# A nanobody against a Myroides DUF4468 protein

The target is a DUF4468 domain-containing protein from Myroides.

Target sequence: MKKLLLLFAVLLTNVTFAQHFEVTPEGLKSKANQEPYLVLDFEGKTASELYDAAVLFVNETFKNPNHVIKSDIKDKKLRFSQRHSMRVKNGGVKIPVDITFDNELSFKDGKVKYEIVALDMGGMEFTGNVWKCYAIWNEKNGKLRLEEEKNELEAYFNAVAQQFVDAVNTNDDEW

Starting nanobody (VHH) sequence: DVQLVESGGGLVQPGGSLRLSCAASESYIRRNTMAWYRQGPGEQRELVAVITLSRKTFYADSVKGRFTISRDNAKNMVYLLMSNLRPEDTAVYYCNRFLGEPWGQGTQVTVSS

The two are predicted to dock like this:
Amino acid sequence: MKKLLLLFAVLLTNVTFAQHFEVTPEGLKSKANQEPYLVLDFEGKTASELYDAAVLFVNETFKNPNHVIKSDIKDKKLRFSQRHSMRVKNGGVKIPVDITFDNELSFKDGKVKYEIVALDMGGMEFTGNVWKCYAIWNEKNGKLRLEEEKNELEAYFNAVAQQFVDAVNTNDDEW
Amino acid sequence: DVQLVESGGGLVQPGGSLRLSCAASESYIRRNTMAWYRQGPGEQRELVAVITLSRKTFYADSVKGRFTISRDNAKNMVYLLMSNLRPEDTAVYYCNRFLGEPWGQGTQVTVSS
């Protein structure tokens, strides 16, 4: 009984230990379970504390928070827009591509659900295999074609997620 | 107003190394996720590396394995160690908090034979 519970606990932690997006042919997904969102754990914080921290994060991070906030349901949901530019290889040269997206946060005691929604890359809405407009995967054979761009997108979105996690967990008591 | 000062740039041959430093007024660096950006001739400014408050690091794929971002919170400093430099790394390098404005003057890195 006790050994079986320990095995299940280890299995569950191994399955849920990733707090990171991966870029797939079907879009951004959680590396851990392939859901289109992350579940970020914040032990000991209430939904209200997590919401307040998220609002503070947006106000401190963006020059004009009122322009980026798209939805705000106190203690339940916060949605805010963000933009990123990257370069994508096209025909032997790299071209600039604008990526716009909304961060959608949903709050529960001890948890924040984080989803990237309304993702637009170079004017293509991210529904289904949005990477097709830049041929990150070859459509005929399904092979990865633009590995550098895939890796850069993963690094970027995971840096955004980690920045938020760290902002919530910041301890200011030592200064 | 926050002051950001980048330094350590210079002229270097391909394959060489440089270490960039970033200083800021107040506690700007130690309180923020920090990033290095670069802007090459005729190019848009692009993200190079990120280091979070928990010291997790993220890199542009073009520099991964060659560049290392680090931070010293006690000194309120962030660094970029650049090795195996290539001509395409030629740019003005800027530091700032990730997703932040405004910008400092930057430091010029030139890689040429």

Every structure and effect reported here comes from computational prediction, not from measurement.

## CDR2 and the target's helical surface

The first variant carries R31I and S54H (numbered sequentially along the chain), and our model estimates that the pair greatly diminishes binding. In the starting design, binder S54 in CDR2 hydrogen bonds to target D166 through both side chain and backbone, while binder R31 in CDR1 has no lasting contact. The variant cannot be placed reliably on the target. A histidine ring may not fit where the small hydroxyl meets the carboxylate, though R31I could share the blame.

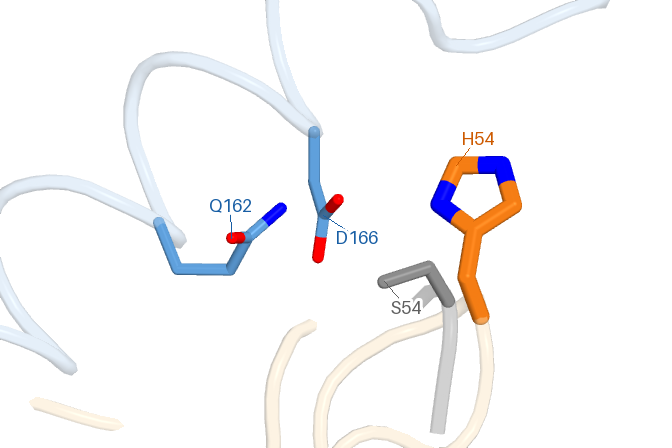
S54H beside target Q162 and D166, with the old side chain in gray, the new one in orange and target residues in blue. Only one of the repeated predictions is pictured each time, with dashes for its possible hydrogen bonds; the text goes by what most predictions agree on, which may be fewer bonds.

Where K56V is made in the starting design, predicted affinity falls steeply. Binder K56 lies against target Q162, and with valine no dependable binding arrangement emerges. A short, β-branched side chain probably cannot cover the surface that lysine reaches with its long aliphatic stem.

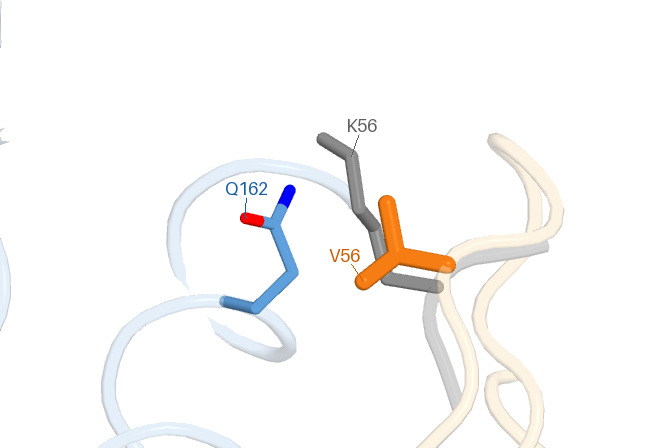
K56V with target Q162.

For F58I with E101Q, the predicted change in binding is a large decrease. Binder F58 spreads over target A155, N158, A159 and Q162, whereas binder E101 in CDR3 has no regular partner. The mutated complex is too uncertain to read. The target's alanines offer a low patch suited to a flat ring, so losing that ring is the likelier cause.

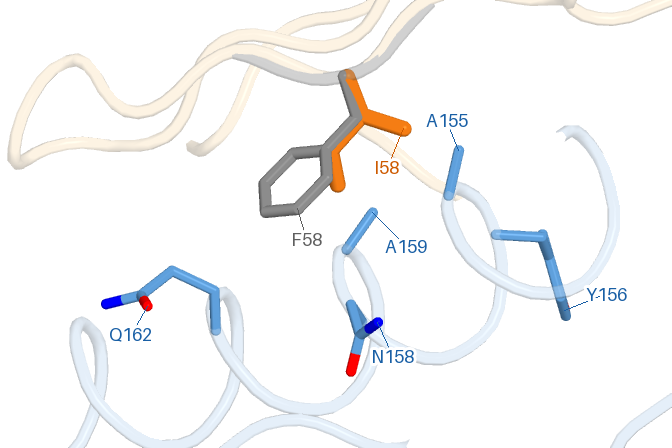
F58I overlaid on the earlier design's pose, with target A155, Y156, N158, A159 and Q162.

## CDR3 and position 58

The F98Y variant's predicted grip on the target is far looser than that of the starting design. Binder F98 in CDR3 nestles among target Y156, A159, V160 and Q163, with a backbone hydrogen bond to Q163. Adding a hydroxyl is enough to leave the model unsure how the proteins meet. This suggests a snug, largely nonpolar site with no room or partner for that group.

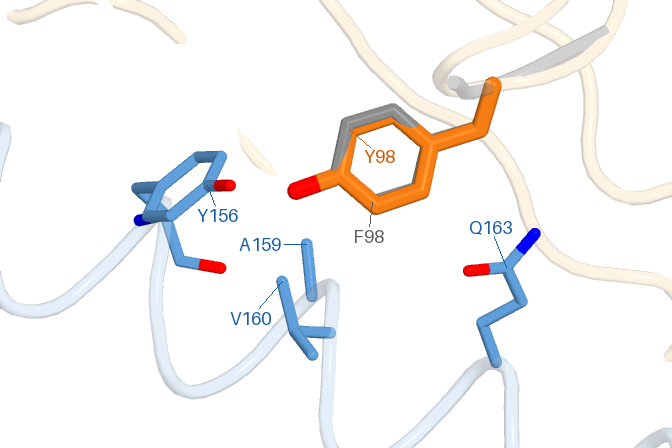
F98Y superimposed on the earlier design's pose, among target Y156, A159, V160 and Q163.

The next variant combines Y28F, L99N and G100T, which the model estimates boost binding. Binder L99 rests against target T61, but N99 instead hydrogen bonds to target Y156 and Q163. The new T100 only grazes target T61, and binder position 28 has no steady contact before or after. Framework L47 gains packing against target H84, while binder D61 loses its packing against target N151.

An amide that satisfies polar groups around the F98 site is a plausible source of the gain, although no mutation is isolated. All three are carried forward in the best design so far.

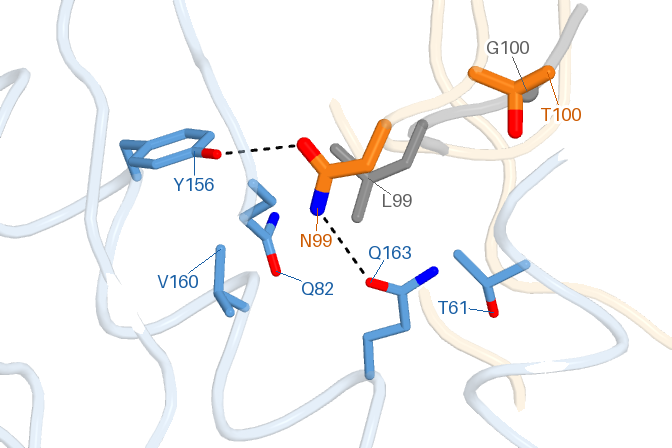
L99N and G100T with target T61, Q82, Y156, V160 and Q163.

When F58E is made in this new background, computed affinity drops sharply. The ring covering target A155, N158, A159 and Q162 is gone, and no credible complex replaces the old one. Glutamate probably both sacrifices packing and brings a charge against the alanine methyl groups, where nothing repays the cost of shedding water.

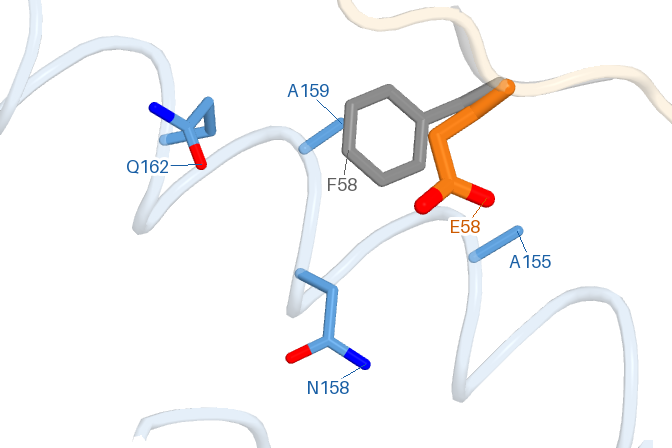
F58E laid onto the earlier design's pose, facing target A155, N158, A159 and Q162.

For R97K, F98Y and T100K together, the modelled effect on binding is a steep decline. In the best design so far, binder R97 hydrogen bonds to the backbone of target E60 and leans on target T61, which binder T100 also brushes. The variant has no trustworthy placement. F98Y is already damaging alone and may suffice to explain this, so little can be concluded about either lysine.

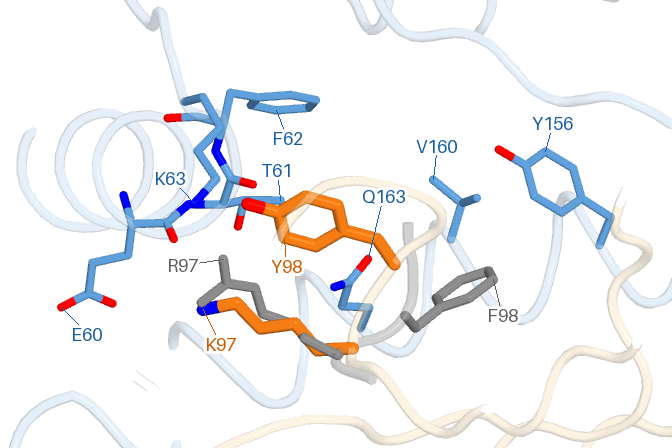
F98Y and R97K on the earlier design's pose, with target E60, T61, Y156, V160 and Q163.

## Around target Q162, Q163 and D166

With T52I, K56R and Y59I, the binder's predicted hold is much weaker than that of the best design so far. Binder I52 still touches target Q162 but lacks the hydroxyl with which threonine bonds to target D166. Binder R56 leaves target Q162 and merely skims target T16, and position 59 loses its faint contact with target A155.

Nearby, binder S54 loses its backbone hydrogen bond to target D166, and binder V50 and L53 part from target A159 and T170, respectively. CDR2 appears to loosen as a whole, and new contacts from binder R97 to target E60 and T61 do not compensate.

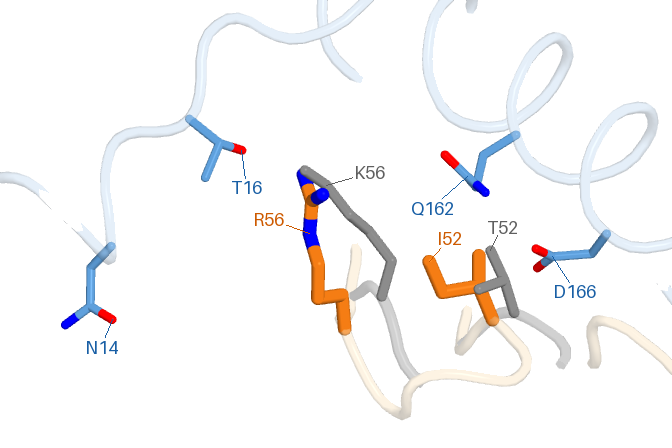
T52I and K56R with target N14, T16, Q162 and D166.

The model estimates that T33I severely weakens binding. Binder T33 in CDR1 sits against target Q163, and the isoleucine variant yields no reliable structure of the complex. Both side chains are β-branched, so the likely problem is the added bulk or the missing hydroxyl, next to a glutamine that also bonds to binder F98 and N99.

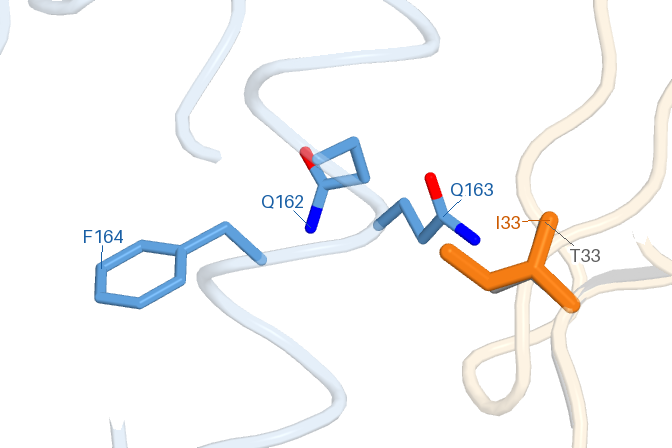
T33I overlaid on the earlier design's pose, near target Q162, Q163 and F164.

Where L53D and R97L are made together, expected affinity plunges. Binder L53 lies against target D166 and T170 and makes a backbone hydrogen bond to D166, while binder R97 reaches the backbone of target E60. The new contacts cannot be assigned, but either mutation could hurt: aspartate brings a like charge toward target D166, and a leucine side chain cannot donate arginine's hydrogen bond.

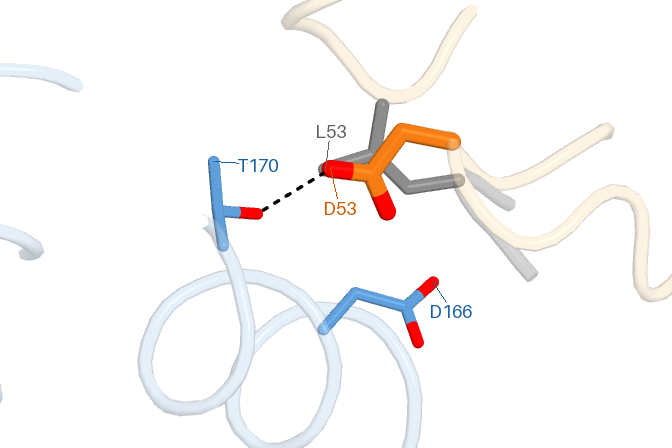
L53D beside target D166 and T170.

For T52H, F98I and N99W, the computed change in binding is a large loss, and the binder's position becomes uncertain. The mutations remove the hydroxyl that bonds to target D166, the ring seated against target V160, and the amide that bonds to target Y156 and Q163. With so much altered at once, no individual cause can be identified.

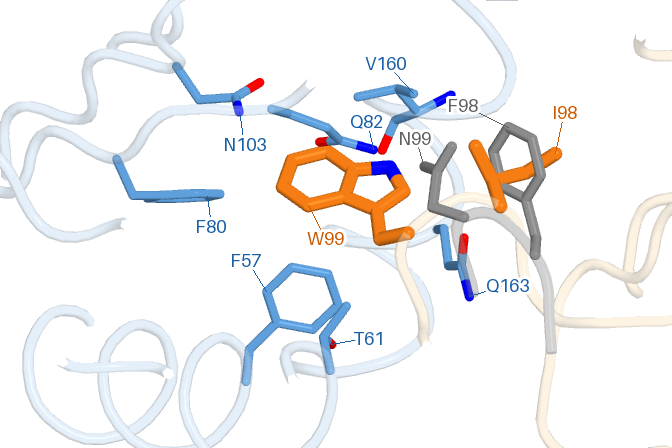
N99W and F98I with target F57, T61, F80, Q82, V160 and Q163.

## Positions 56 and 58, alongside CDR3

The variant with K56F and F58Y has a tighter predicted grip than the best design so far. Binder F56 lies on target N158 and A159, whereas lysine meets target Q162. The ring at binder position 58 now covers target E152, A155 and Y156, with a hydrogen bond to E152. The rings seem to share out a longer stretch of helix, which may explain the gain.

The surroundings adjust too. Binder L47 gains packing with target Y156, binder S54 a hydrogen bond to target Q162, and binder D61 a salt bridge with target K94. In exchange, binder Q44 and V50 lose their packing with target P96 and A159, respectively, and binder T52 no longer bonds to target D166. Both mutations are carried forward.

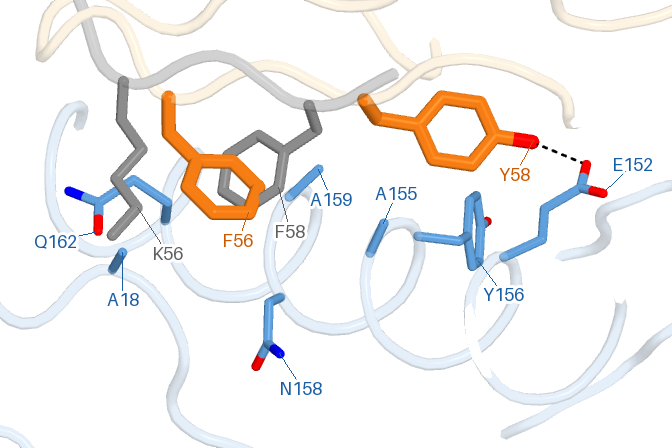
F58Y and K56F with target E152, A155, Y156, N158, A159 and Q162.

F56M with Y58R, by the model's estimate, greatly reduces binding relative to this updated design. The binder loses both rings along the target surface from E152 to A159, and no convincing complex is found. Arginine could in principle pair with target E152, but these flexible side chains apparently cannot replace the broad, rigid aromatic faces.

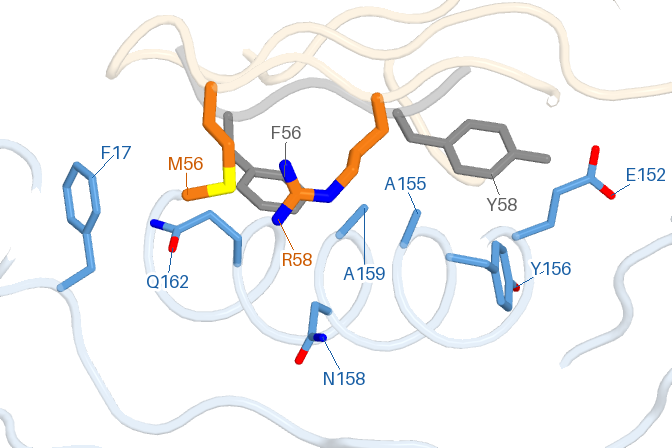
Y58R and F56M with target E152, A155, Y156, N158 and A159.

Once F56K and R97Y are introduced, predicted affinity falls a long way. The variant, whose placement is unresolved, gives up the ring on target N158 and A159 and the arginine that bonds to the backbone of target E60. Lysine at 56 supports a defined complex in earlier designs, which casts suspicion on R97Y, although lysine may behave differently next to binder Y58.

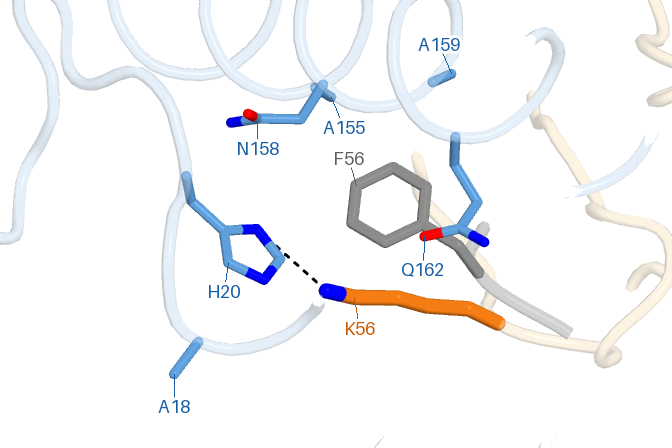
F56K with target A18, H20, A155, N158, A159 and Q162.

The expected result of T33I, Y58M and F98N is a major decrease in binding. Binder T33 and F98 both meet target Q163, and binder Y58 and F98 both meet target Y156. No clear binding mode survives their replacement. T33I is harmful by itself, and removing both rings probably strips away central packing as well.

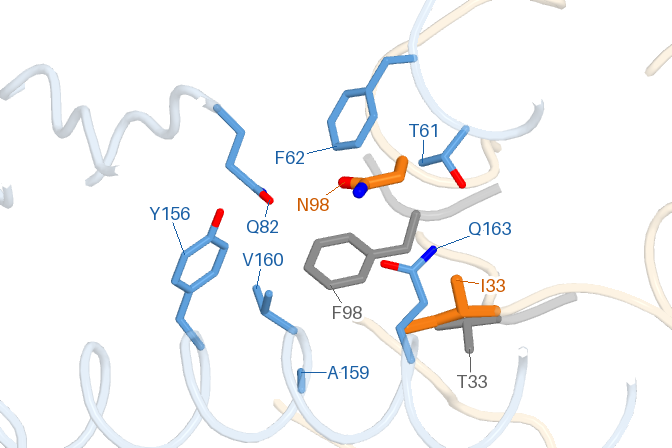
F98N and T33I superimposed on the earlier design's pose, with target Y156, A159, V160 and Q163.

The Y58F variant's modelled hold on the target is firmer than before. Binder F58 keeps the packing against target E152, A155 and Y156 and gives up the hydrogen bond to E152. The contacts alone do not explain the improvement; perhaps that bond fails to repay the cost of desolvating the hydroxyl.

This becomes the best design so far. Because it differs only by K56F from the earlier design carrying Y28F, L99N and G100T, its predicted advantage over that design belongs to K56F.

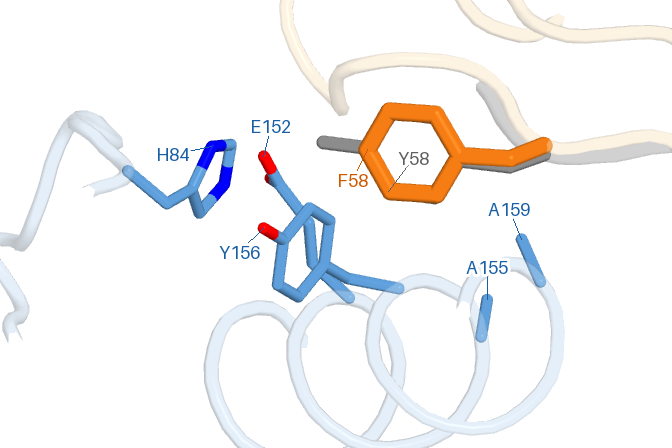
Y58F with target H84, E152, A155, Y156 and A159.

For F56L, R97Q and F98H, our model estimates much weaker binding and offers no firm placement. Leucine presents less flat surface to target N158 and A159, glutamine has less reach toward the backbone of target E60, and histidine puts a polar ring beside target V160. Any of these could contribute.

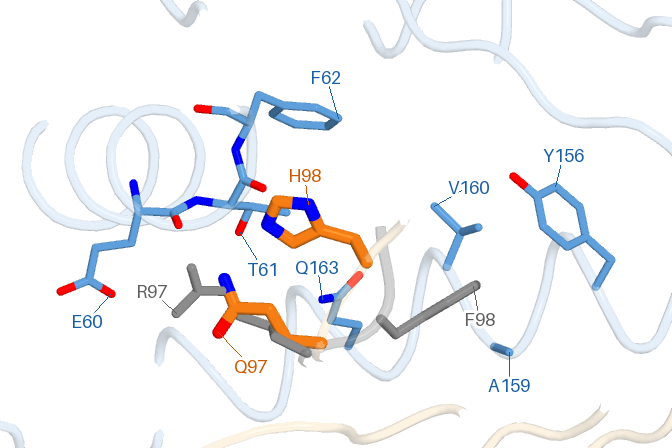
F98H and R97Q laid onto the earlier design's pose, with target E60, T61, Y156, V160 and Q163.

Where F58Y and T100G are made, predicted affinity declines. Binder Y58 regains its hydrogen bond to target E152, and binder E101 picks up packing with target K63. However, binder T100 by now hydrogen bonds to the backbone of target T61, which glycine scarcely reaches. Tyrosine is already the less favored ring at 58, so an added cost from losing the threonine is plausible but unproven. Neither mutation is kept.

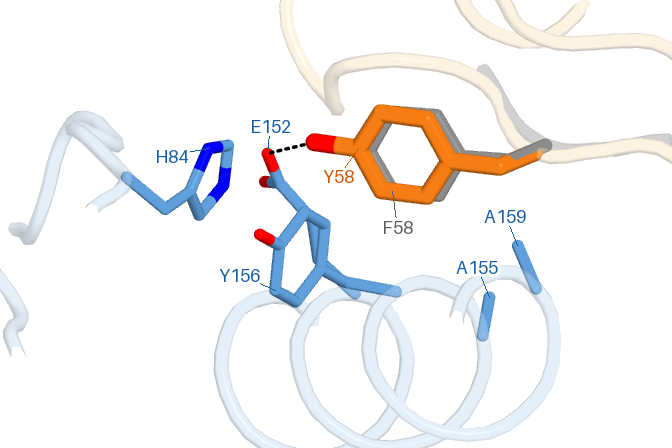
F58Y with target H84, E152, A155, Y156 and A159.

## The whole interface

The best design overall is the one produced by Y58F, and it differs from the start by Y28F, K56F, L99N and G100T. It is predicted to bind far better than the starting nanobody, with a confidently modelled interface.

Final sequence: DVQLVESGGGLVQPGGSLRLSCAASESFIRRNTMAWYRQGPGEQRELVAVITLSRFTFYADSVKGRFTISRDNAKNMVYLLMSNLRPEDTAVYYCNRFNTEPWGQGTQVTVSS

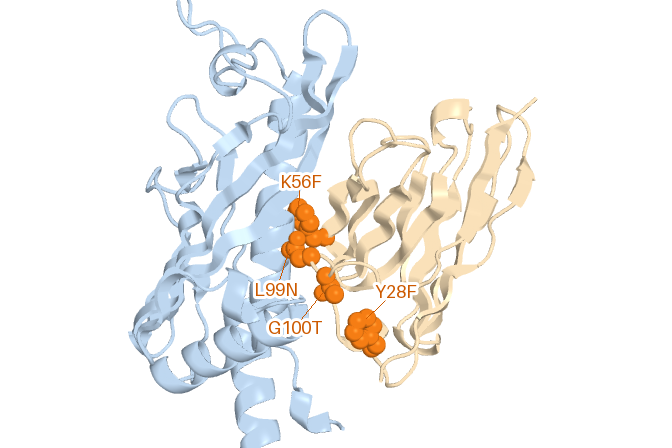
The whole final complex, with the target in pale blue, the binder in pale orange and the side chains that differ from the start as orange spheres.

The predictions favor phenylalanines at binder positions 56, 58 and 98, covering the target's helical face from E152 to Q163. At 56, phenylalanine improves on lysine, and valine does badly. At 58, tyrosine is workable but second best, and glutamate is strongly disfavored. At 98, even tyrosine is costly.

Around these rings, the predictions favor compact polar side chains: binder T33 against target Q163, T52 against target Q162, and S54 bonding to target Q162 and D166, with the nonpolar L53 resting on target D166 and T170. In CDR3, they favor binder R97 and T100 bonding to the backbone of target E60 and T61, respectively, and N99, which in the final design bonds to target Q82 and Q163. Except for T33, support for these choices comes from combined mutations. Framework salt bridges, from binder E43 and E46 to target R87 and from binder D61 to target K94, complete the modelled interface but are untested by mutation.

The predictions argue against trading the rings for aliphatic or charged side chains and against isoleucine at 33. More tentatively, they also disfavor bulk at 52 or 54, an acidic residue facing target D166, and replacing binder R97.